# Nanobody recognition of a DUF192 domain-containing protein

A tryptophan in a surface loop distinguished the site examined on the target, a DUF192 domain-containing protein from Pseudomonadota. All structures and binding effects described here came from computation rather than measurement.

Target sequence: MHFDQINKYQLGFKLTLVTAALGLAACVSNAAGPGQSELATLDVRVGEHHVKAELANTDLSRQIGLMNRKELGKNSGMLFVFNRSETQCMWMKNTLIDLDVAFADPSGRILNIEQMKAGTADIHCSSGNAKLALEMNRNWFSKHGVVAGERLHVPEQAMDTQE

Starting nanobody: DVQLVESGGGLVQPGGSLRLSCAASESIFRGSTMAWYRQGPGEQRELVAVISSDGDAGYADSVKGRFTISRDNAKNMVYLLMSNLRPEDTAVYYCNRIFGYPWGQGTQVTVSS

Predicted starting complex, target first:
């Protein structure tokens, strides 16, 4: 009985399939794509309102942001935590939904709020040294009466970046 | 080991042109949105231009129509073609990926008659 020789050919063919699986390894590198809905979330309080925010605290998560996201929950957003408190800028290239952004200093005080149109390359910057940016659906801040000078209340452990 | 090297700065008269170059390591450059920033004397560093990995560009209002950002993905290079330069463009110019750290040495641009 040459069951062992059949397994050798199957093993050889499986090794050939493992070689062909190099294409699968390339797919693995691309599977992480932008629009990471699996980012950790935290509760951010803005005045009396609670927001469920995905936390963008690494170079990669900040660059991806909400790109390719087709929708965002009514009180869902993304909190950007930057490495340094300085003028921060956003644009909407590859972002499919209209967003508004609140830039805030290290204490969470909102510096300015910008409206950003989906798919545009316009640059929107903080009016001062921002440590944080909170992105929400278009008009979320205005509908909830949130203006510059109000405070984002962010859990202290979220204020550190993950480099 | 992460390296950003800016070059091409210099002294130029108002109305003149310069082309800045940025060599970036593969780890910074690949797949990233790249940007040029500038910092004038006593000023905060400000974003000047951005370019996505597929070549779409955005500009600060102060430089629209005068500056052009471009990239060469095969060489890991980013460029800033500056034309119709003004004294207000005097600054140290830095490149990085958007939101990136640390910074390179920058390259000085001085626009003076």
């Amino acid at each position: 009985m040459h069951f062992d020789q059949i397994n050798k050919y199957q093993l050889g063919f499986k090794l050939t399939l493992v070689t062909a699986a190099l294409g699968l390894a390339a797919c693995v590198s691309n599977a992480a794509g932008p629009g990471q809905s699996e980012l950790a979330t935290l509760d951010v309080r803005v005045g009396e309102h609670h927001v469920k925010a995905e936390l963008a605290n690494t170079d990669l998560s900040r660059q991806i942001g909400l790109m390719n996201r087709k929708e965002l929950g009514k009180n869902s957003g993304m909190l950007f935590v930057f490495n340094r408190s300085e003028t921060q800028c956003m644009w909407m290239k590859n972002t499919l939904i209209d967003l508004d952004v609140a830039f805030a200093d290290p204490s969470g005080r909102i510096l300015n709020i910008e409206q950003m149109k989906a798919g545009t390359a316009d640059i929107h910057c903080s009016s001062g040294n921002a440590k944080l940016a909170l992105e929400m659906n278009r008009n979320w801040f205005s509908k909830h009466g949130v203006v510059a000078g109000e405070r984002l209340h962010v859990p202290e452990q979220a204020m550190d970046t993950q480099e | 080991d992460v390296q950003l090297v800016e070059s091409g700065g210099g002294l130029v008269q108002p109305g003149g042109s310069l082309r800045l170059s940025c060599a970036a390591s593969e780890s910074i450059f690949r797949g990233s949105t790249m940007a040029w920033y500038r910092q004038g004397p006593g000023e905060q560093r400000e974003l000047v231009a951005v370019i996505s990995s597929d070549g779409d560009a955005g500009y600060a209002d102060s430089v629209k129509g005068r500056f052009t950002i471009s990239r060469d993905n095969a060489k890991n290079m980013v460029y800033l073609l500056m034309s119709n330069l003004r004294p207000e463009d005097t600054a140290v110019y830095y490149c990085n990926r958007i939101f990136g750290y640390p910074w390179g040495q920058g390259t000085q641009v001085t626009v003076s008659s």

Numbering runs sequentially along each chain, without an antibody scheme. The tryptophan, target W91, initially met V50 and S52 in the binder's CDR2 loop, while CDR3 reached target D59, R62 and Q63 on a helix and F82 on a strand. All swaps were in the binder.

## The target helix and tryptophan loop

The first trial combined S32→Y in CDR1, where serine had grazed target Q63, with R97→K in CDR3, where arginine had formed a salt bridge with target D59. The variant was predicted to bind better, and both swaps were carried forward. K97 kept the bridge, Y32 packed against target D59 and Q63, and the backbone of binder I98 gained a hydrogen bond to Q63. Fuller coverage of the helix may have helped, although neither swap was tested alone.

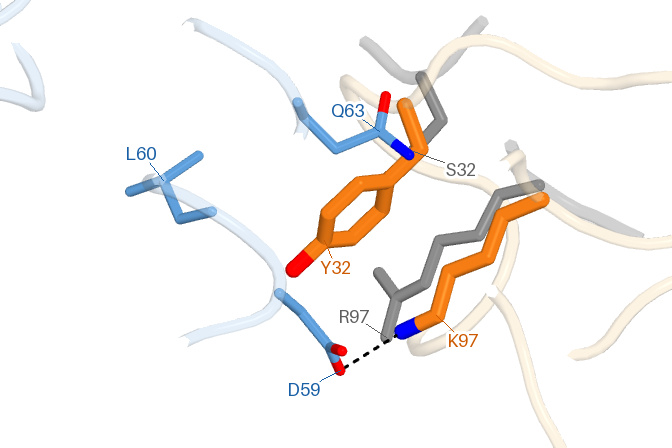
S32→Y and R97→K beside target D59, L60 and Q63, with old side chains gray, new ones orange and target residues blue. The close-ups each come from a single predicted structure, whose polar contacts are dashed; the discussion ignores those that don't recur across predictions.

In CDR2, S52→L replaced a serine resting on target W91, and G58→A a glycine skimming target W91, A121 and I123. Against the best design so far, predicted binding was far inferior. A58 packed against target A121, but L52 only brushed W91 and N94, suggesting that the bulkier leucine fitted poorly.

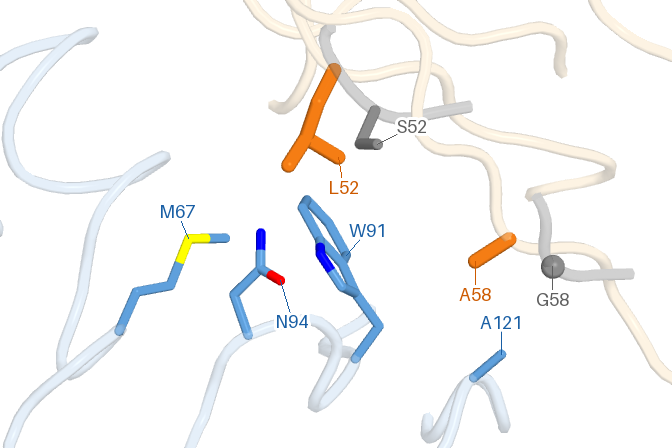
S52→L and G58→A with target W91, N94 and A121.

Y32→N removed the ring lying against target D59 and Q63. With it in place, the modelled binder underperformed the best design so far. Asparagine hydrogen-bonded to Q63 and touched target Q5, but binder I98 lost its backbone bond and binder F99 its contact with target M90. A small amide apparently could not replace the ring's broad packing.

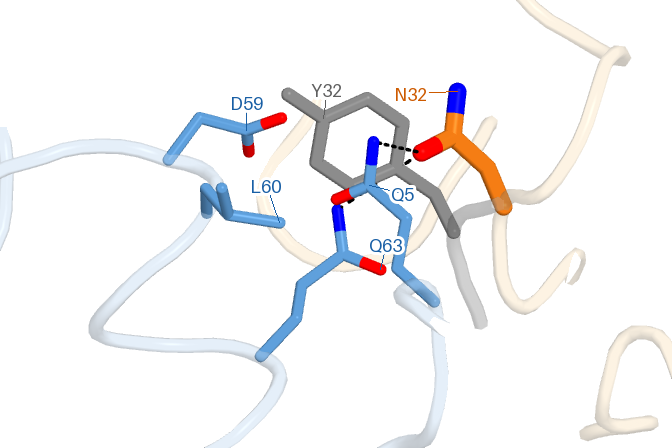
Y32→N with target Q5, D59 and Q63.

T33→K changed a CDR1 residue whose backbone bonded to target Q63. Afterwards, the binder was expected to hold on about as tightly as before, and the swap was not kept. Lysine preserved that bond, added one to the Q63 backbone and reached target W91. These extra contacts brought no evident benefit.

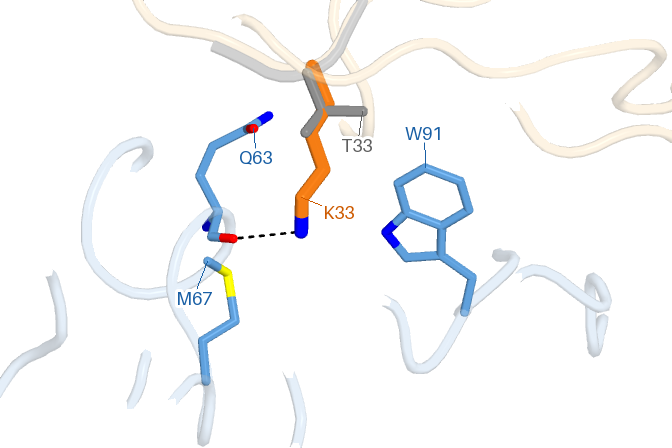
T33→K with target Q63, M67 and W91.

## CDR3 and the surface around target F82 and R84

Y32→Q and Y101→E replaced two tyrosines, one against target D59 and Q63, the other against target R84. Together they greatly weakened predicted binding. E101 formed a salt bridge with R84 and Q32 a hydrogen bond with Q63, but binder I98 and F99 suffered the same losses as with N32. New polar contacts seemingly did not compensate for aromatic packing.

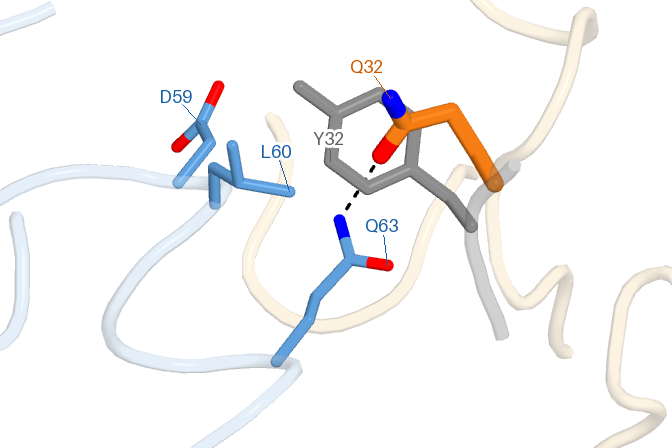
Y32→Q with target D59, L60 and Q63.

The next trial paired F99→G with Y101→H. Phenylalanine had nestled against target R62, F82 and M90, and tyrosine against R84. The variant was predicted to bind far worse. Histidine hydrogen-bonded to R84, but glycine made no lasting contact, and the binder shifted, losing packing at Y32 and S52. The phenyl ring may therefore have anchored its orientation.

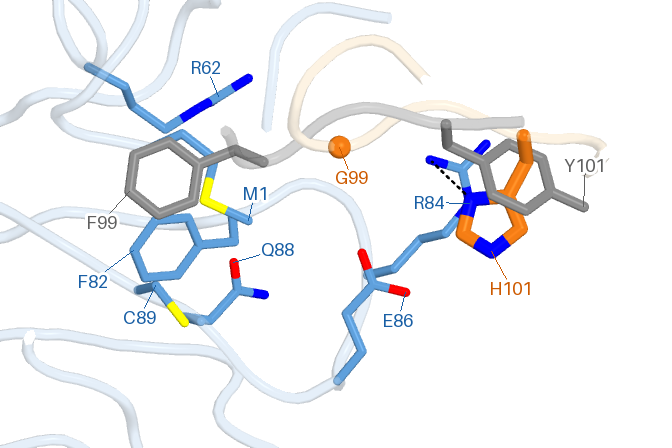
F99→G and Y101→H with target R62, F82 and R84.

Y101→H was also combined with Y32→S, altering the residues that met target R84 and target D59 and Q63, respectively. Computed binding proved inferior to that of the best design so far. Histidine still lay against R84, whereas serine scarcely reached Q63 and the backbone bond from binder I98 disappeared, again consistent with a preference for tyrosine at 32.

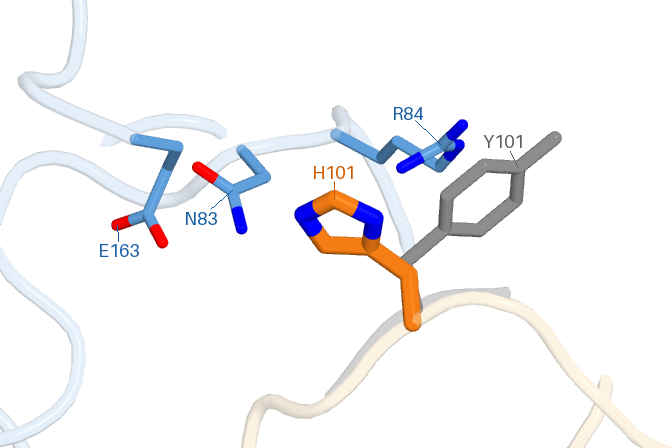
Y101→H with target N83, R84 and E163.

D54→P changed a CDR2 residue without stable target contacts, while F99→V removed the ring against target R62, F82 and M90. With both in place, predicted binding fell far short of the best design so far. No reliable binding arrangement emerged, so neither lost ring packing nor a proline-distorted loop could be established as the cause.

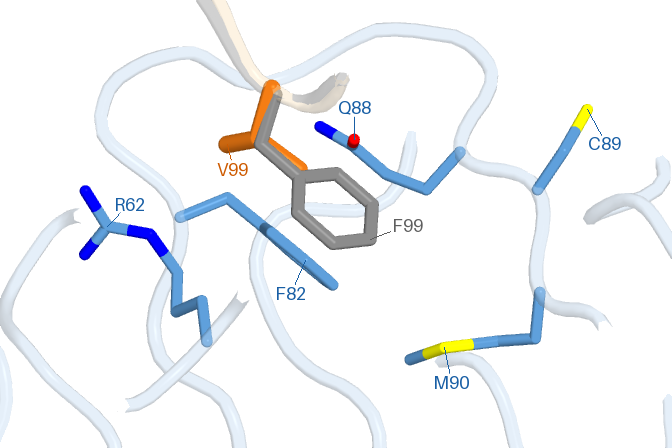
F99→V, overlaid on the earlier design's pose, with target R62, F82 and M90.

After Y101→G removed the side chain resting on target R84, the modelled binder held on about as tightly as the best design so far. Glycine hardly touched R84, suggesting that this packing contributed little. Tyrosine was nevertheless retained.

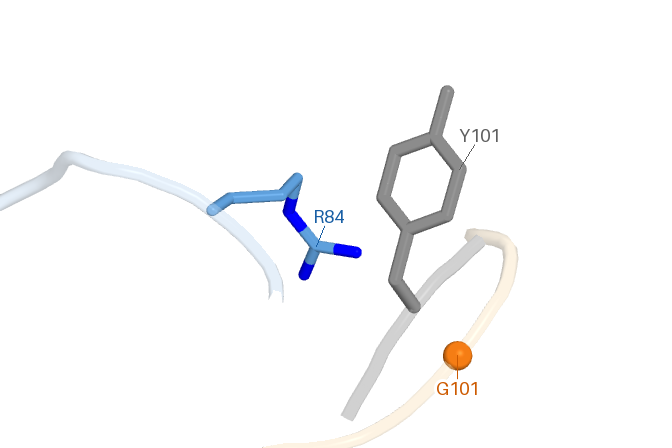
Y101→G with target R84.

## Between target Q63 and W91

I98→W enlarged a CDR3 residue whose backbone bonded to target Q63. The swap strengthened predicted binding and was carried forward. Tryptophan kept the bond and packed against target C89, M90 and W91. Binder Y32 also gained target L60, while binder F99 exchanged M90 for Q63. The broad indole probably covered nonpolar surface beyond isoleucine's reach.

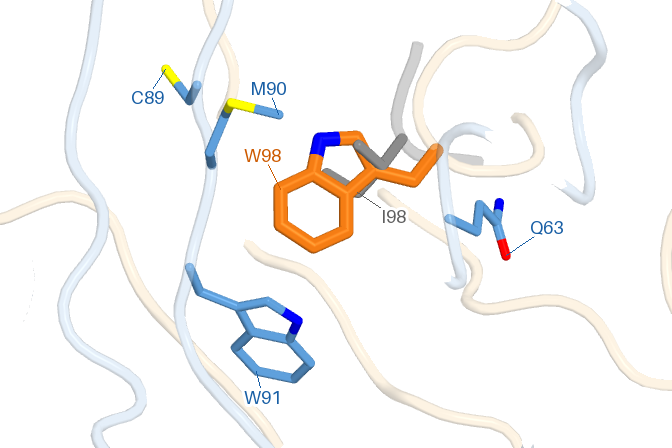
I98→W with target Q63, C89, M90 and W91.

W98→A and F99→L removed neighbouring rings, the first against target C89, M90 and W91, the second against target R62, Q63 and F82. The variant was predicted to bind far worse than the best design so far. Alanine retained only the backbone bond, and leucine touched R62 and F82, so the smaller packing surface was a likely cause.

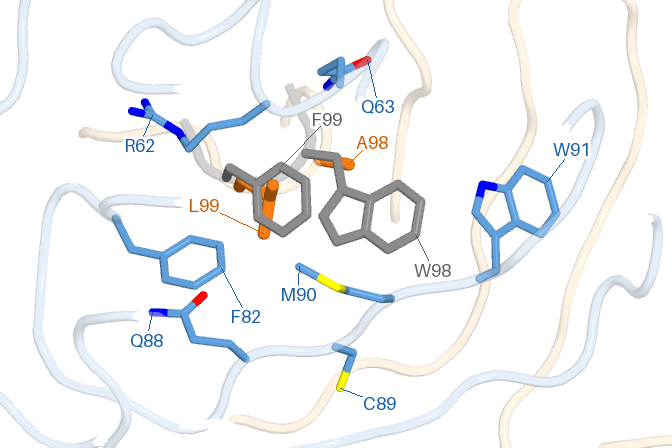
W98→A and F99→L with target R62, F82, M90 and W91.

S52→R and D54→Y altered a serine against target W91 and an aspartate with no steady partner. Set against the best design so far, the variant's computed binding was inferior. Arginine bonded to the backbone of target Q63 and touched M67 and W91, and tyrosine reached target A32 and G33. However, binder Y32 and K97 lost packing against target Q63 and D59, respectively, so the added bulk may have disturbed the fit at the helix.

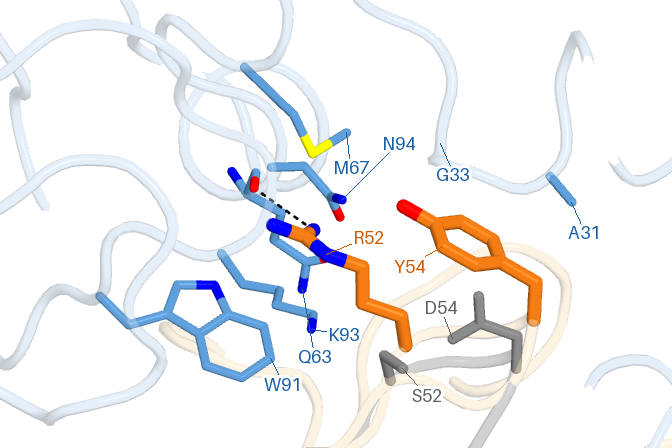
S52→R and D54→Y with target G33, Q63, M67 and W91.

F99→L alone replaced the ring contacting target R62, Q63 and F82. With leucine in place, the binder was predicted to underperform the best design so far. Contacts with R62 and F82 survived, as did a backbone bond to target N83, but packing against Q63 did not. A flat aromatic ring apparently suited this surface better than a branched chain.

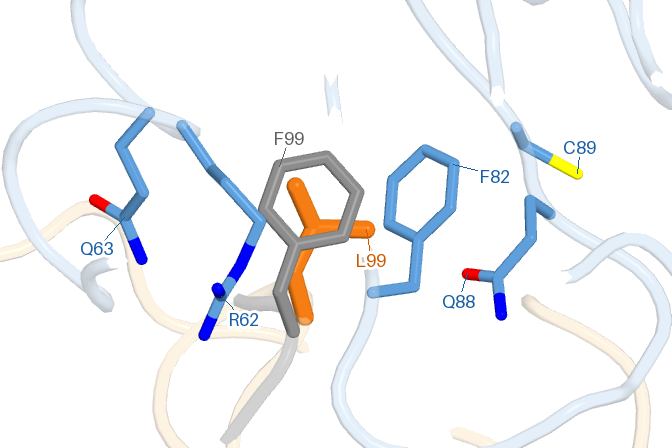
F99→L with target R62, Q63 and F82.

F99→K replaced that same ring, alongside T33→S at the backbone contact with target Q63. After these swaps, the binder was expected to hold on far more loosely. Serine kept its bond, while lysine touched target R62 and F82 and bonded to the R62 backbone. Losing the ring and placing a positive charge beside arginine were both plausible costs.

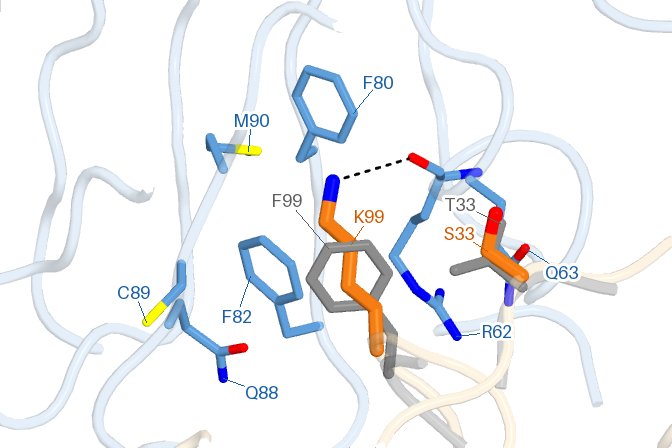
F99→K and T33→S with target R62, Q63 and F82.

## The CDR2 edge

S53→P changed a serine with no persistent target contact, and A57→T an alanine grazing target W91 and A121. The variant was predicted to bind better, and both swaps were kept. Neither new residue gained contacts, and binder S52 lost its packing against W91, so contacts did not explain the improvement. Proline may have stiffened the loop, but the swaps were not separated.

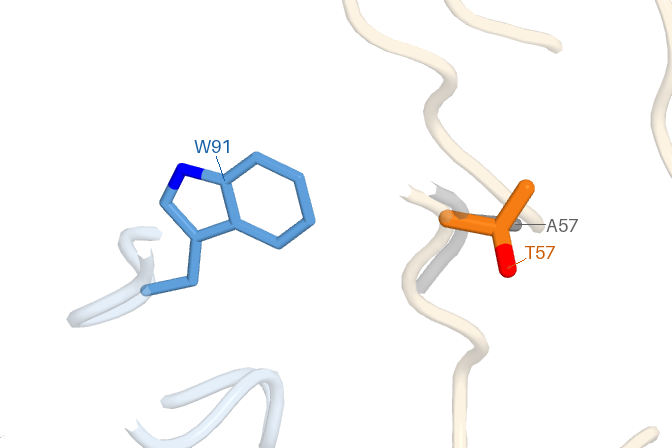
A57→T with target W91.

## The interface as a whole

That variant was the best overall, with predicted binding far better than the starting nanobody's. It carried S32→Y, S53→P, A57→T, R97→K and I98→W.

Final nanobody: DVQLVESGGGLVQPGGSLRLSCAASESIFRGYTMAWYRQGPGEQRELVAVISPDGDTGYADSVKGRFTISRDNAKNMVYLLMSNLRPEDTAVYYCNKWFGYPWGQGTQVTVSS

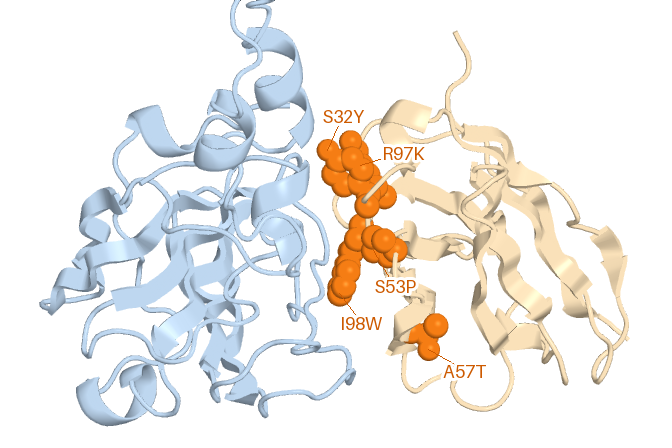
The final complex, with the target pale blue, the binder pale orange and side chains differing from the start as orange spheres.

The predictions favored three aromatic binder residues: Y32 over target D59, L60 and Q63, W98 along target C89, M90 and W91, and F99 against target R62, Q63 and F82. A positive residue at binder 97 paired with target D59, and the backbones of binder 33 and 98 bonded to target Q63. The framework contacts, including binder L47 with target C89 and I123 and binder K64 with target D122, were never tested by a swap.

Elsewhere in the binder, lysine at 33 and glycine at 101 were tolerated, and P53 with T57 was favored as a pair. The predictions argued against small or amide side chains at 32, nonaromatic residues at 98 and 99 and, on the weaker evidence of paired swaps, bulky residues at 52.